Target, mycothiol acetyltransferase from Micrococcales: MTLSRSTTGGATQGRSAIRVRPAGEDDLASIARIERRAARGANLDQVRLAMADPGRLVVVATIDDAVAGWAKTHWWPYSDGPAPVGHYLGGITVDPEARRRGVGAALTQARMDWVSGRASFVCYVVNATNAASIALHRRWGFHEVARATSFHTIQFTGGSGVLLRAGLDGMPQEA

Starting binder, a nanobody of 113 residues: QVQLQESGGGLVQPGGSLRLSCAASGTISSNYVLGWYRQAPGKERELVASIFSDGSTLYAESVEGRFTISRDNVKNTLYLQMNSLKPEDTAMYYCRDFNSNSWGQGTQVTVSS

The site centers on the target's helical residues A105, Q109, D113 and S116, together with R139 and W140. The nanobody meets them with its three binding loops (CDRs) and part of its framework, while CDR3 also reaches target G167 to D169. Numbering is sequential along each chain, not by an antibody scheme. Every structure and binding outcome here is predicted rather than measured. Each candidate is made from, and compared with, the baseline, the best design so far.

## Candidate 1: S56→L

With S56→L in CDR2, predicted affinity rises sharply. The serine only grazes target T8, whereas the leucine packs against target R5. Arginine has a hydrocarbon stem beneath its charged tip, and covering that stem with a nonpolar side chain probably explains the gain. This candidate becomes the baseline.

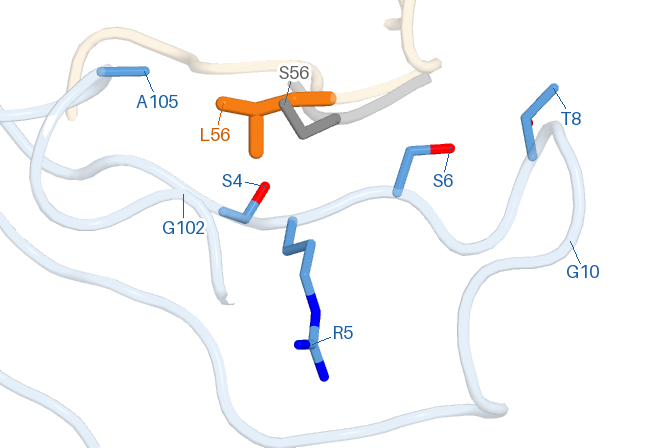
S56→L near target R5 and T8, with the old side chain gray, the new one orange and target residues blue. Only one of the repeated predictions is pictured each time, with dashes for its possible hydrogen bonds; only those that persist from model to model count as bonds in the text.

## Candidate 2: F52→Q and F98→L

Pairing F52→Q in CDR2 with F98→L in CDR3 gives a candidate expected to be a much weaker binder. In the baseline, both rings pack on target Q109 and W140, and F52 also reaches target A105 and R139. Without them, no reliable binding arrangement emerges. Losing aromatic surface is a plausible cause, though neither edit can be singled out. Both are discarded.

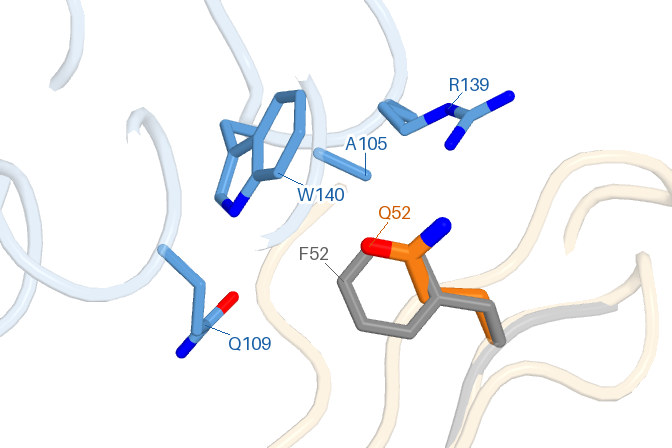
F52→Q overlaid on the baseline pose, with target A105, Q109, R139 and W140.

## Candidate 3: L58→F and N99→G

The combination of L58→F in CDR2 and N99→G in CDR3 scores below the baseline. Phenylalanine keeps the leucine's contacts with target L3 and A106 but not Q109. Glycine, lacking a side chain, gives up the asparagine's hydrogen bond to the backbone of target R138, and the backbone pairing with target R139 goes too. Either change could be responsible, and neither is kept.

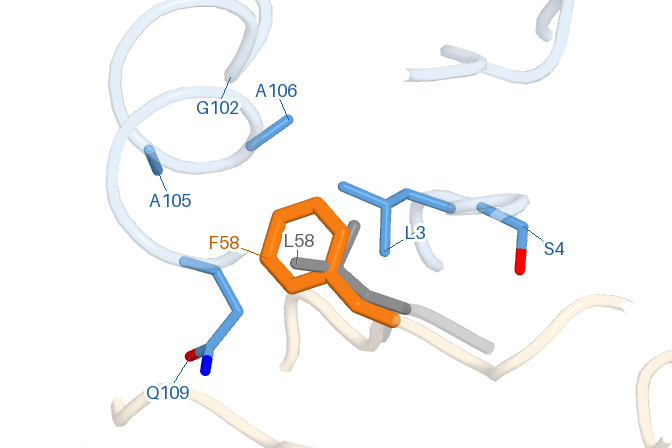
L58→F beside target L3, A106 and Q109.

## Candidate 4: S50→W

For S50→W in CDR2, the predicted effect is negative. Tryptophan still packs on target Q109, but trades the serine's hydrogen bond to it for one to target D113. Binder L47 also loses contact with that glutamine, suggesting that the large ring displaces its neighbors. Serine stays.

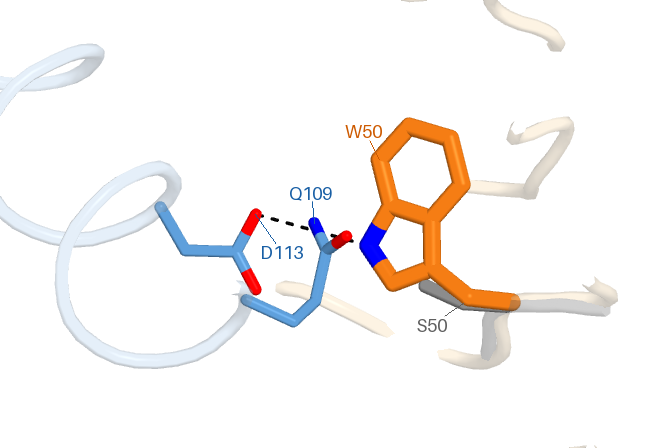
S50→W beside target Q109 and D113.

## Candidate 5: F98→V

With F98→V in CDR3, the nanobody is predicted to bind far worse. Phenylalanine spans target Q109 and W140, while valine reaches only W140. Nearby, binder V33 loses target W140 and binder F52 loses target Q109. The ring appears to support a whole cluster of contacts, and it is retained.

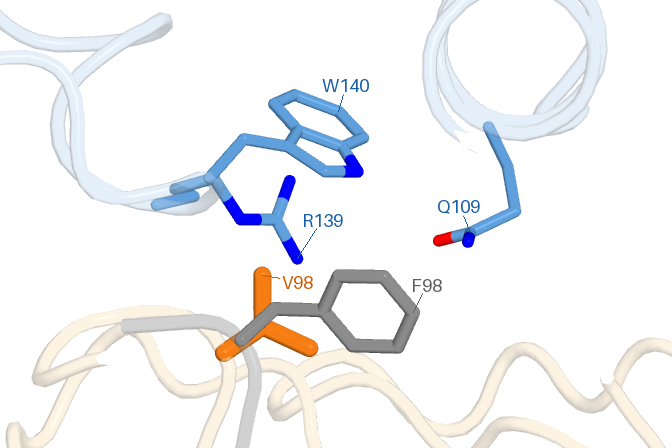
F98→V with target Q109, R139 and W140.

## Candidate 6: V33→W

Predicted affinity falls steeply with V33→W in CDR1. The valine packs on target R139 and W140, but with tryptophan the complex has no dependable placement. There is probably too little room for a double ring where binder F52 and F98 also converge. The edit is dropped.

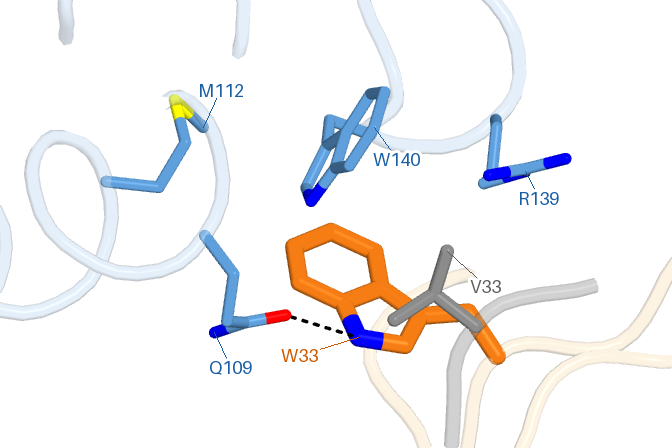
V33→W with target Q109, M112, R139 and W140.

## Candidate 7: F98→I

The CDR3 edit F98→I scores far below the baseline. Like valine, isoleucine touches target W140 but not Q109, and binder V33 and F52 lose the same contacts as before. A new salt bridge from binder E61 to target R19 does not compensate. Hydrophobicity alone seems insufficient without the reach of a flat ring, so F98 remains.

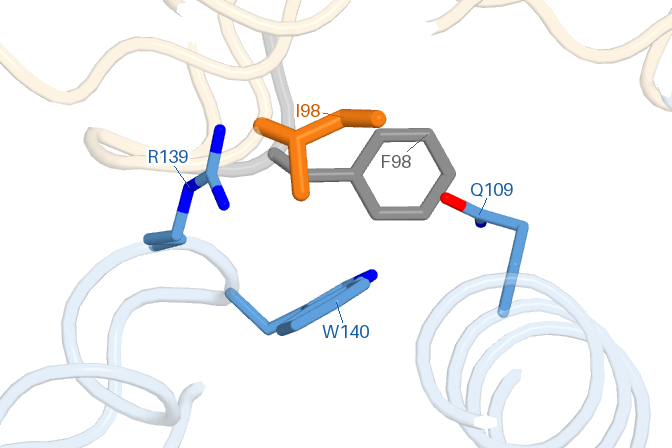
F98→I with target Q109, R139 and W140.

## Candidate 8: N99→T

After N99→T in CDR3, the nanobody is expected to be a stronger binder. Both residues pair backbone to backbone with target R139. The side chain's hydrogen bond, however, moves from the backbone of target R138 to that of R139. Threonine's short, less flexible side chain may hold its hydroxyl well placed for this bond. The edit joins L56 in the baseline.

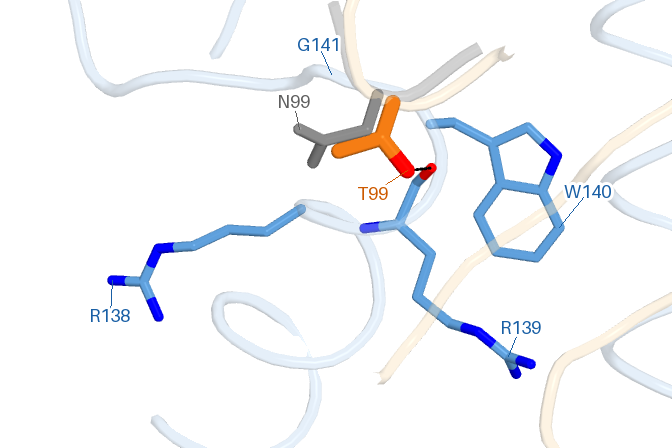
N99→T beside target R138, R139, W140 and G141.

## Candidate 9: S50→N

With S50→N in CDR2, predicted affinity falls. Asparagine both packs on and hydrogen-bonds to target Q109, as serine does, so its own contacts do not explain the result. Binder L47 again loses that glutamine, and binder L58 loses target A106, hinting that even modest extra bulk disturbs the surroundings. The baseline is unchanged.

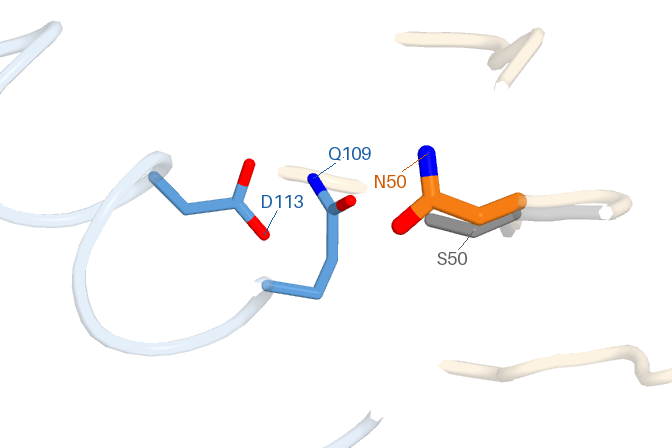
S50→N beside target Q109 and D113.

## Candidate 10: N101→S

The candidate carrying N101→S in CDR3 is predicted to bind worse. Asparagine hydrogen-bonds to the backbone of target G167 and D169 and packs on G167 and L168. Serine keeps only the bond to G167, probably because its hydroxyl cannot span as much backbone as the longer amide. Asparagine is retained.

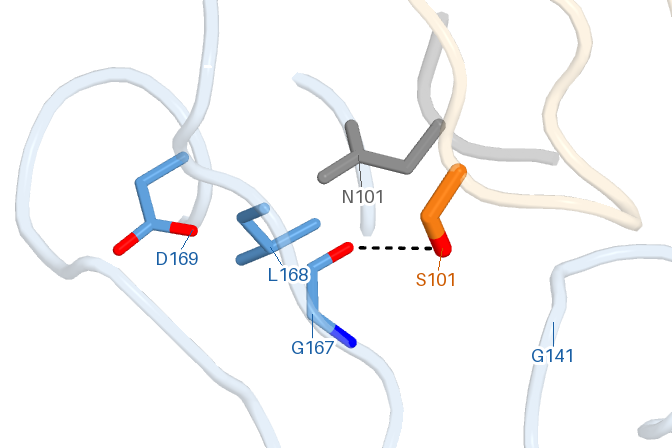
N101→S beside target G167, L168 and D169.

## Candidate 11: T99→E

The predicted effect of T99→E in CDR3 is negative. Glutamate forms a salt bridge with target R138 and keeps the backbone pairing with target R139, but loses threonine's side-chain bond to that backbone. An exposed charge pair competes with water and may be worth less than the short hydrogen bond it replaces. Threonine stays.

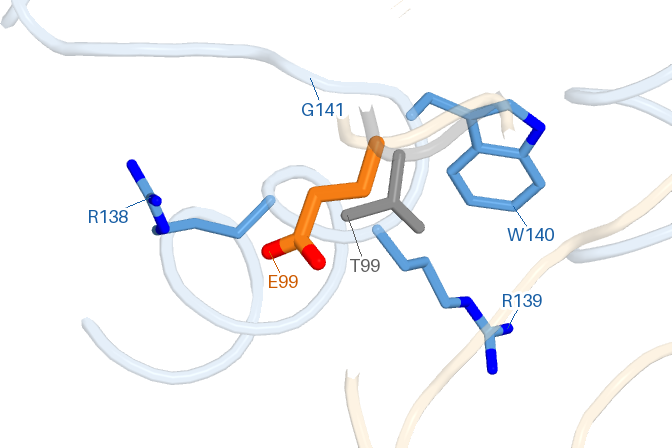
T99→E beside target R138 and R139.

## Candidate 12: N31→D and Y59→F

Together, N31→D in CDR1 and Y59→F in CDR2 score above the baseline. Aspartate turns a neutral hydrogen bond with target R139 into a salt bridge while still packing against it. Y59 has no consistent target contact, but F59 pairs backbone to backbone with target T2. Binder T57 likewise pairs with target S4, and binder L58 reaches target M1, so CDR2 now lies along the target's N-terminal strand. Either the charge pair or the strand pairing could account for the gain. Both edits enter the baseline.

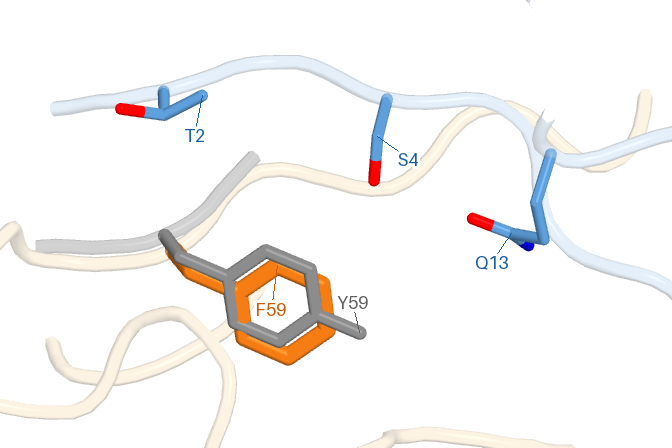
Y59→F near target T2, S4 and Q13.

## Candidate 13: T57→Q and N101→R

With T57→Q in CDR2 and N101→R in CDR3, predicted affinity drops a long way. Threonine hydrogen-bonds to both the backbone and side chain of target S4, which glutamine merely brushes. Arginine packs on target G167 but loses asparagine's bonds to the backbone of target G167 and D169. Both longer side chains seem poorly suited to close polar contacts, though their effects cannot be separated. Neither is kept.

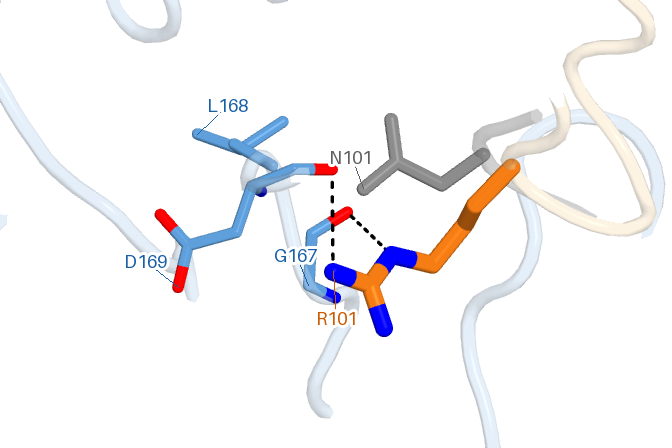
N101→R beside target G167, L168 and D169.

## Candidate 14: F98→V

On the current baseline, F98→V in CDR3 again gives a nanobody expected to be a much weaker binder. Valine keeps target W140 and loses target Q109, as do binder S50 and F52 in the case of Q109. Binder V33 once more loses target W140. The improvements elsewhere apparently cannot substitute for this ring, which stays.

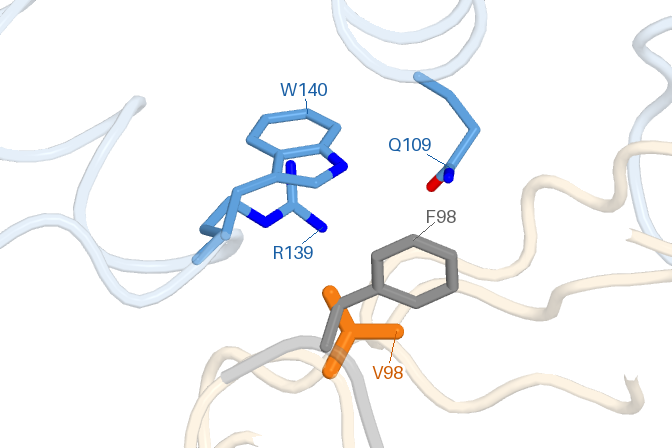
F98→V with target Q109, R139 and W140.

## Candidate 15: F52→Y and F59→T

The CDR2 pair F52→Y and F59→T is predicted to bind far worse. In the baseline, F52 packs on target A105, Q109 and W140, and F59 pairs with the backbone of target T2. The candidate yields no trustworthy pose. Tyrosine's hydroxyl may fit badly in a packed spot, or threonine may unsettle the strand pairing. Both edits are set aside.

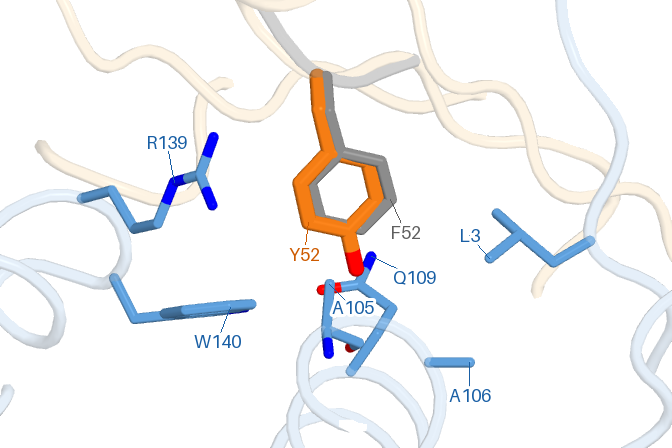
F52→Y overlaid on the baseline pose, with target A105, Q109 and W140.

## Candidate 16: Y32→F and F59→Y

Combining Y32→F in CDR1 with F59→Y in CDR2 leaves predicted affinity about the same. Either ring at position 32 only skims target R139. Restoring tyrosine at 59 reduces the backbone pairing with target T2 to a glancing contact, at no evident cost. This hints that D31 matters more than F59 in candidate 12, although the second edit here prevents a clean test. The baseline stands.

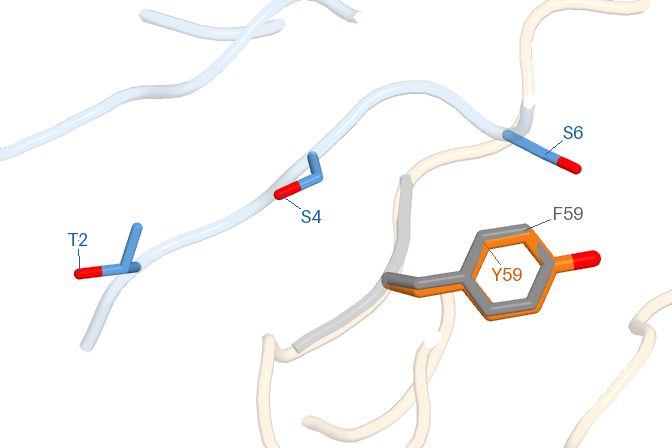
F59→Y near target T2, S4 and S6.

## Candidate 17: S50→F

For S50→F in CDR2, the predicted effect is strongly negative. Phenylalanine cannot supply serine's hydrogen bond to target Q109, and no convincing complex results. Alongside tryptophan and asparagine, it suggests that this position needs a side chain both small and polar. Serine is kept.

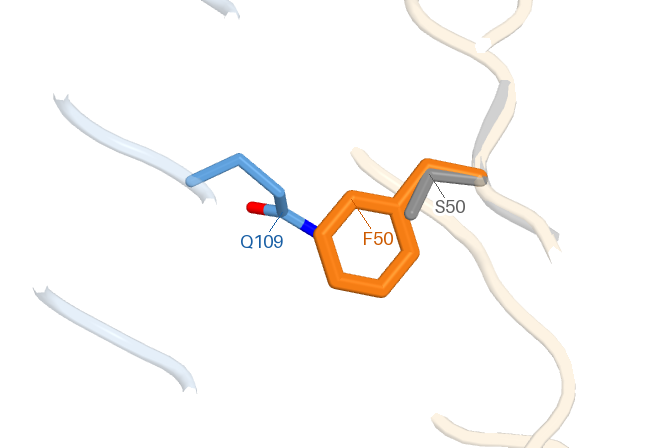
S50→F overlaid on the baseline pose, with target Q109.

## Candidate 18: D31→Q and T99→I

The candidate with D31→Q in CDR1 and T99→I in CDR3 scores far below the baseline. Neutral glutamine loses the salt bridge with target R139, bonding to it only through the binder's backbone. Isoleucine packs on the same arginine but makes neither of threonine's hydrogen bonds. Weakening the polar hold on R139 from both sides probably explains the decline, though each edit's share is unknown. Both are discarded.

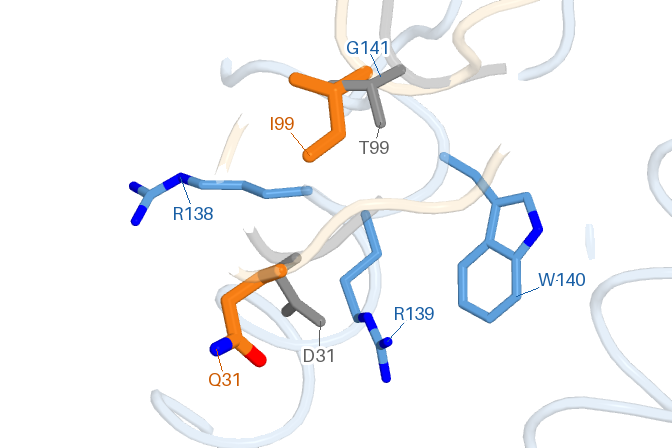
D31→Q and T99→I around target R138, R139 and W140.

## What the target wants

The best design overall is candidate 12, which carries N31→D, S56→L, Y59→F and N99→T. It is predicted to bind far better than the starting nanobody, with a confidently modelled interface.

Final sequence: QVQLQESGGGLVQPGGSLRLSCAASGTISSDYVLGWYRQAPGKERELVASIFSDGLTLFAESVEGRFTISRDNVKNTLYLQMNSLKPEDTAMYYCRDFTSNSWGQGTQVTVSS

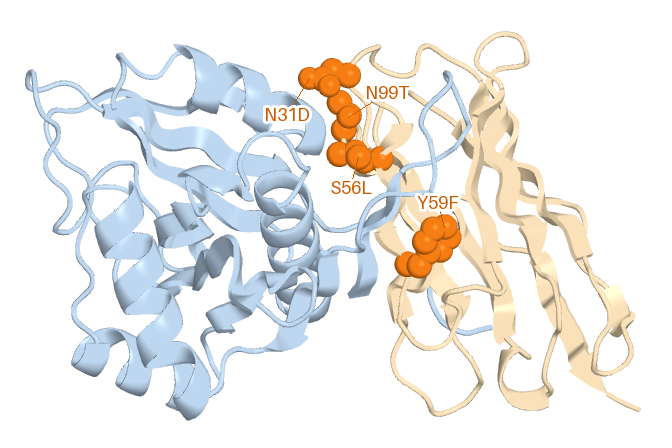
The final complex, with the target pale blue, the binder pale orange and side chains that differ from the start as orange spheres.

The predictions favor a closely fitted core on target Q109 and W140, made of phenylalanine at binder position 98, a compact valine at 33 and a small hydrogen-bonding serine at 50. Binder F52 completes this core, although it is only ever changed alongside another residue. Throughout the surrounding framework, binder Y37 bonds to target D113, E61 and E64 pair with target R19, and W103 packs on target G170 to P172, all untested by edits.

Around the core, the predictions favor leucine at binder position 56 against target R5, threonine at 99 for the backbone of target R139, and asparagine at 101 for the backbone of target G167 and D169. Evidence from paired edits also supports aspartate at 31, opposite target R139, and threonine at 57, along the target's N-terminal strand. They disfavor bulk at binder positions 33 and 50, smaller aliphatic side chains at 98, and giving up short hydrogen bonds to the target's backbone, even in exchange for a salt bridge.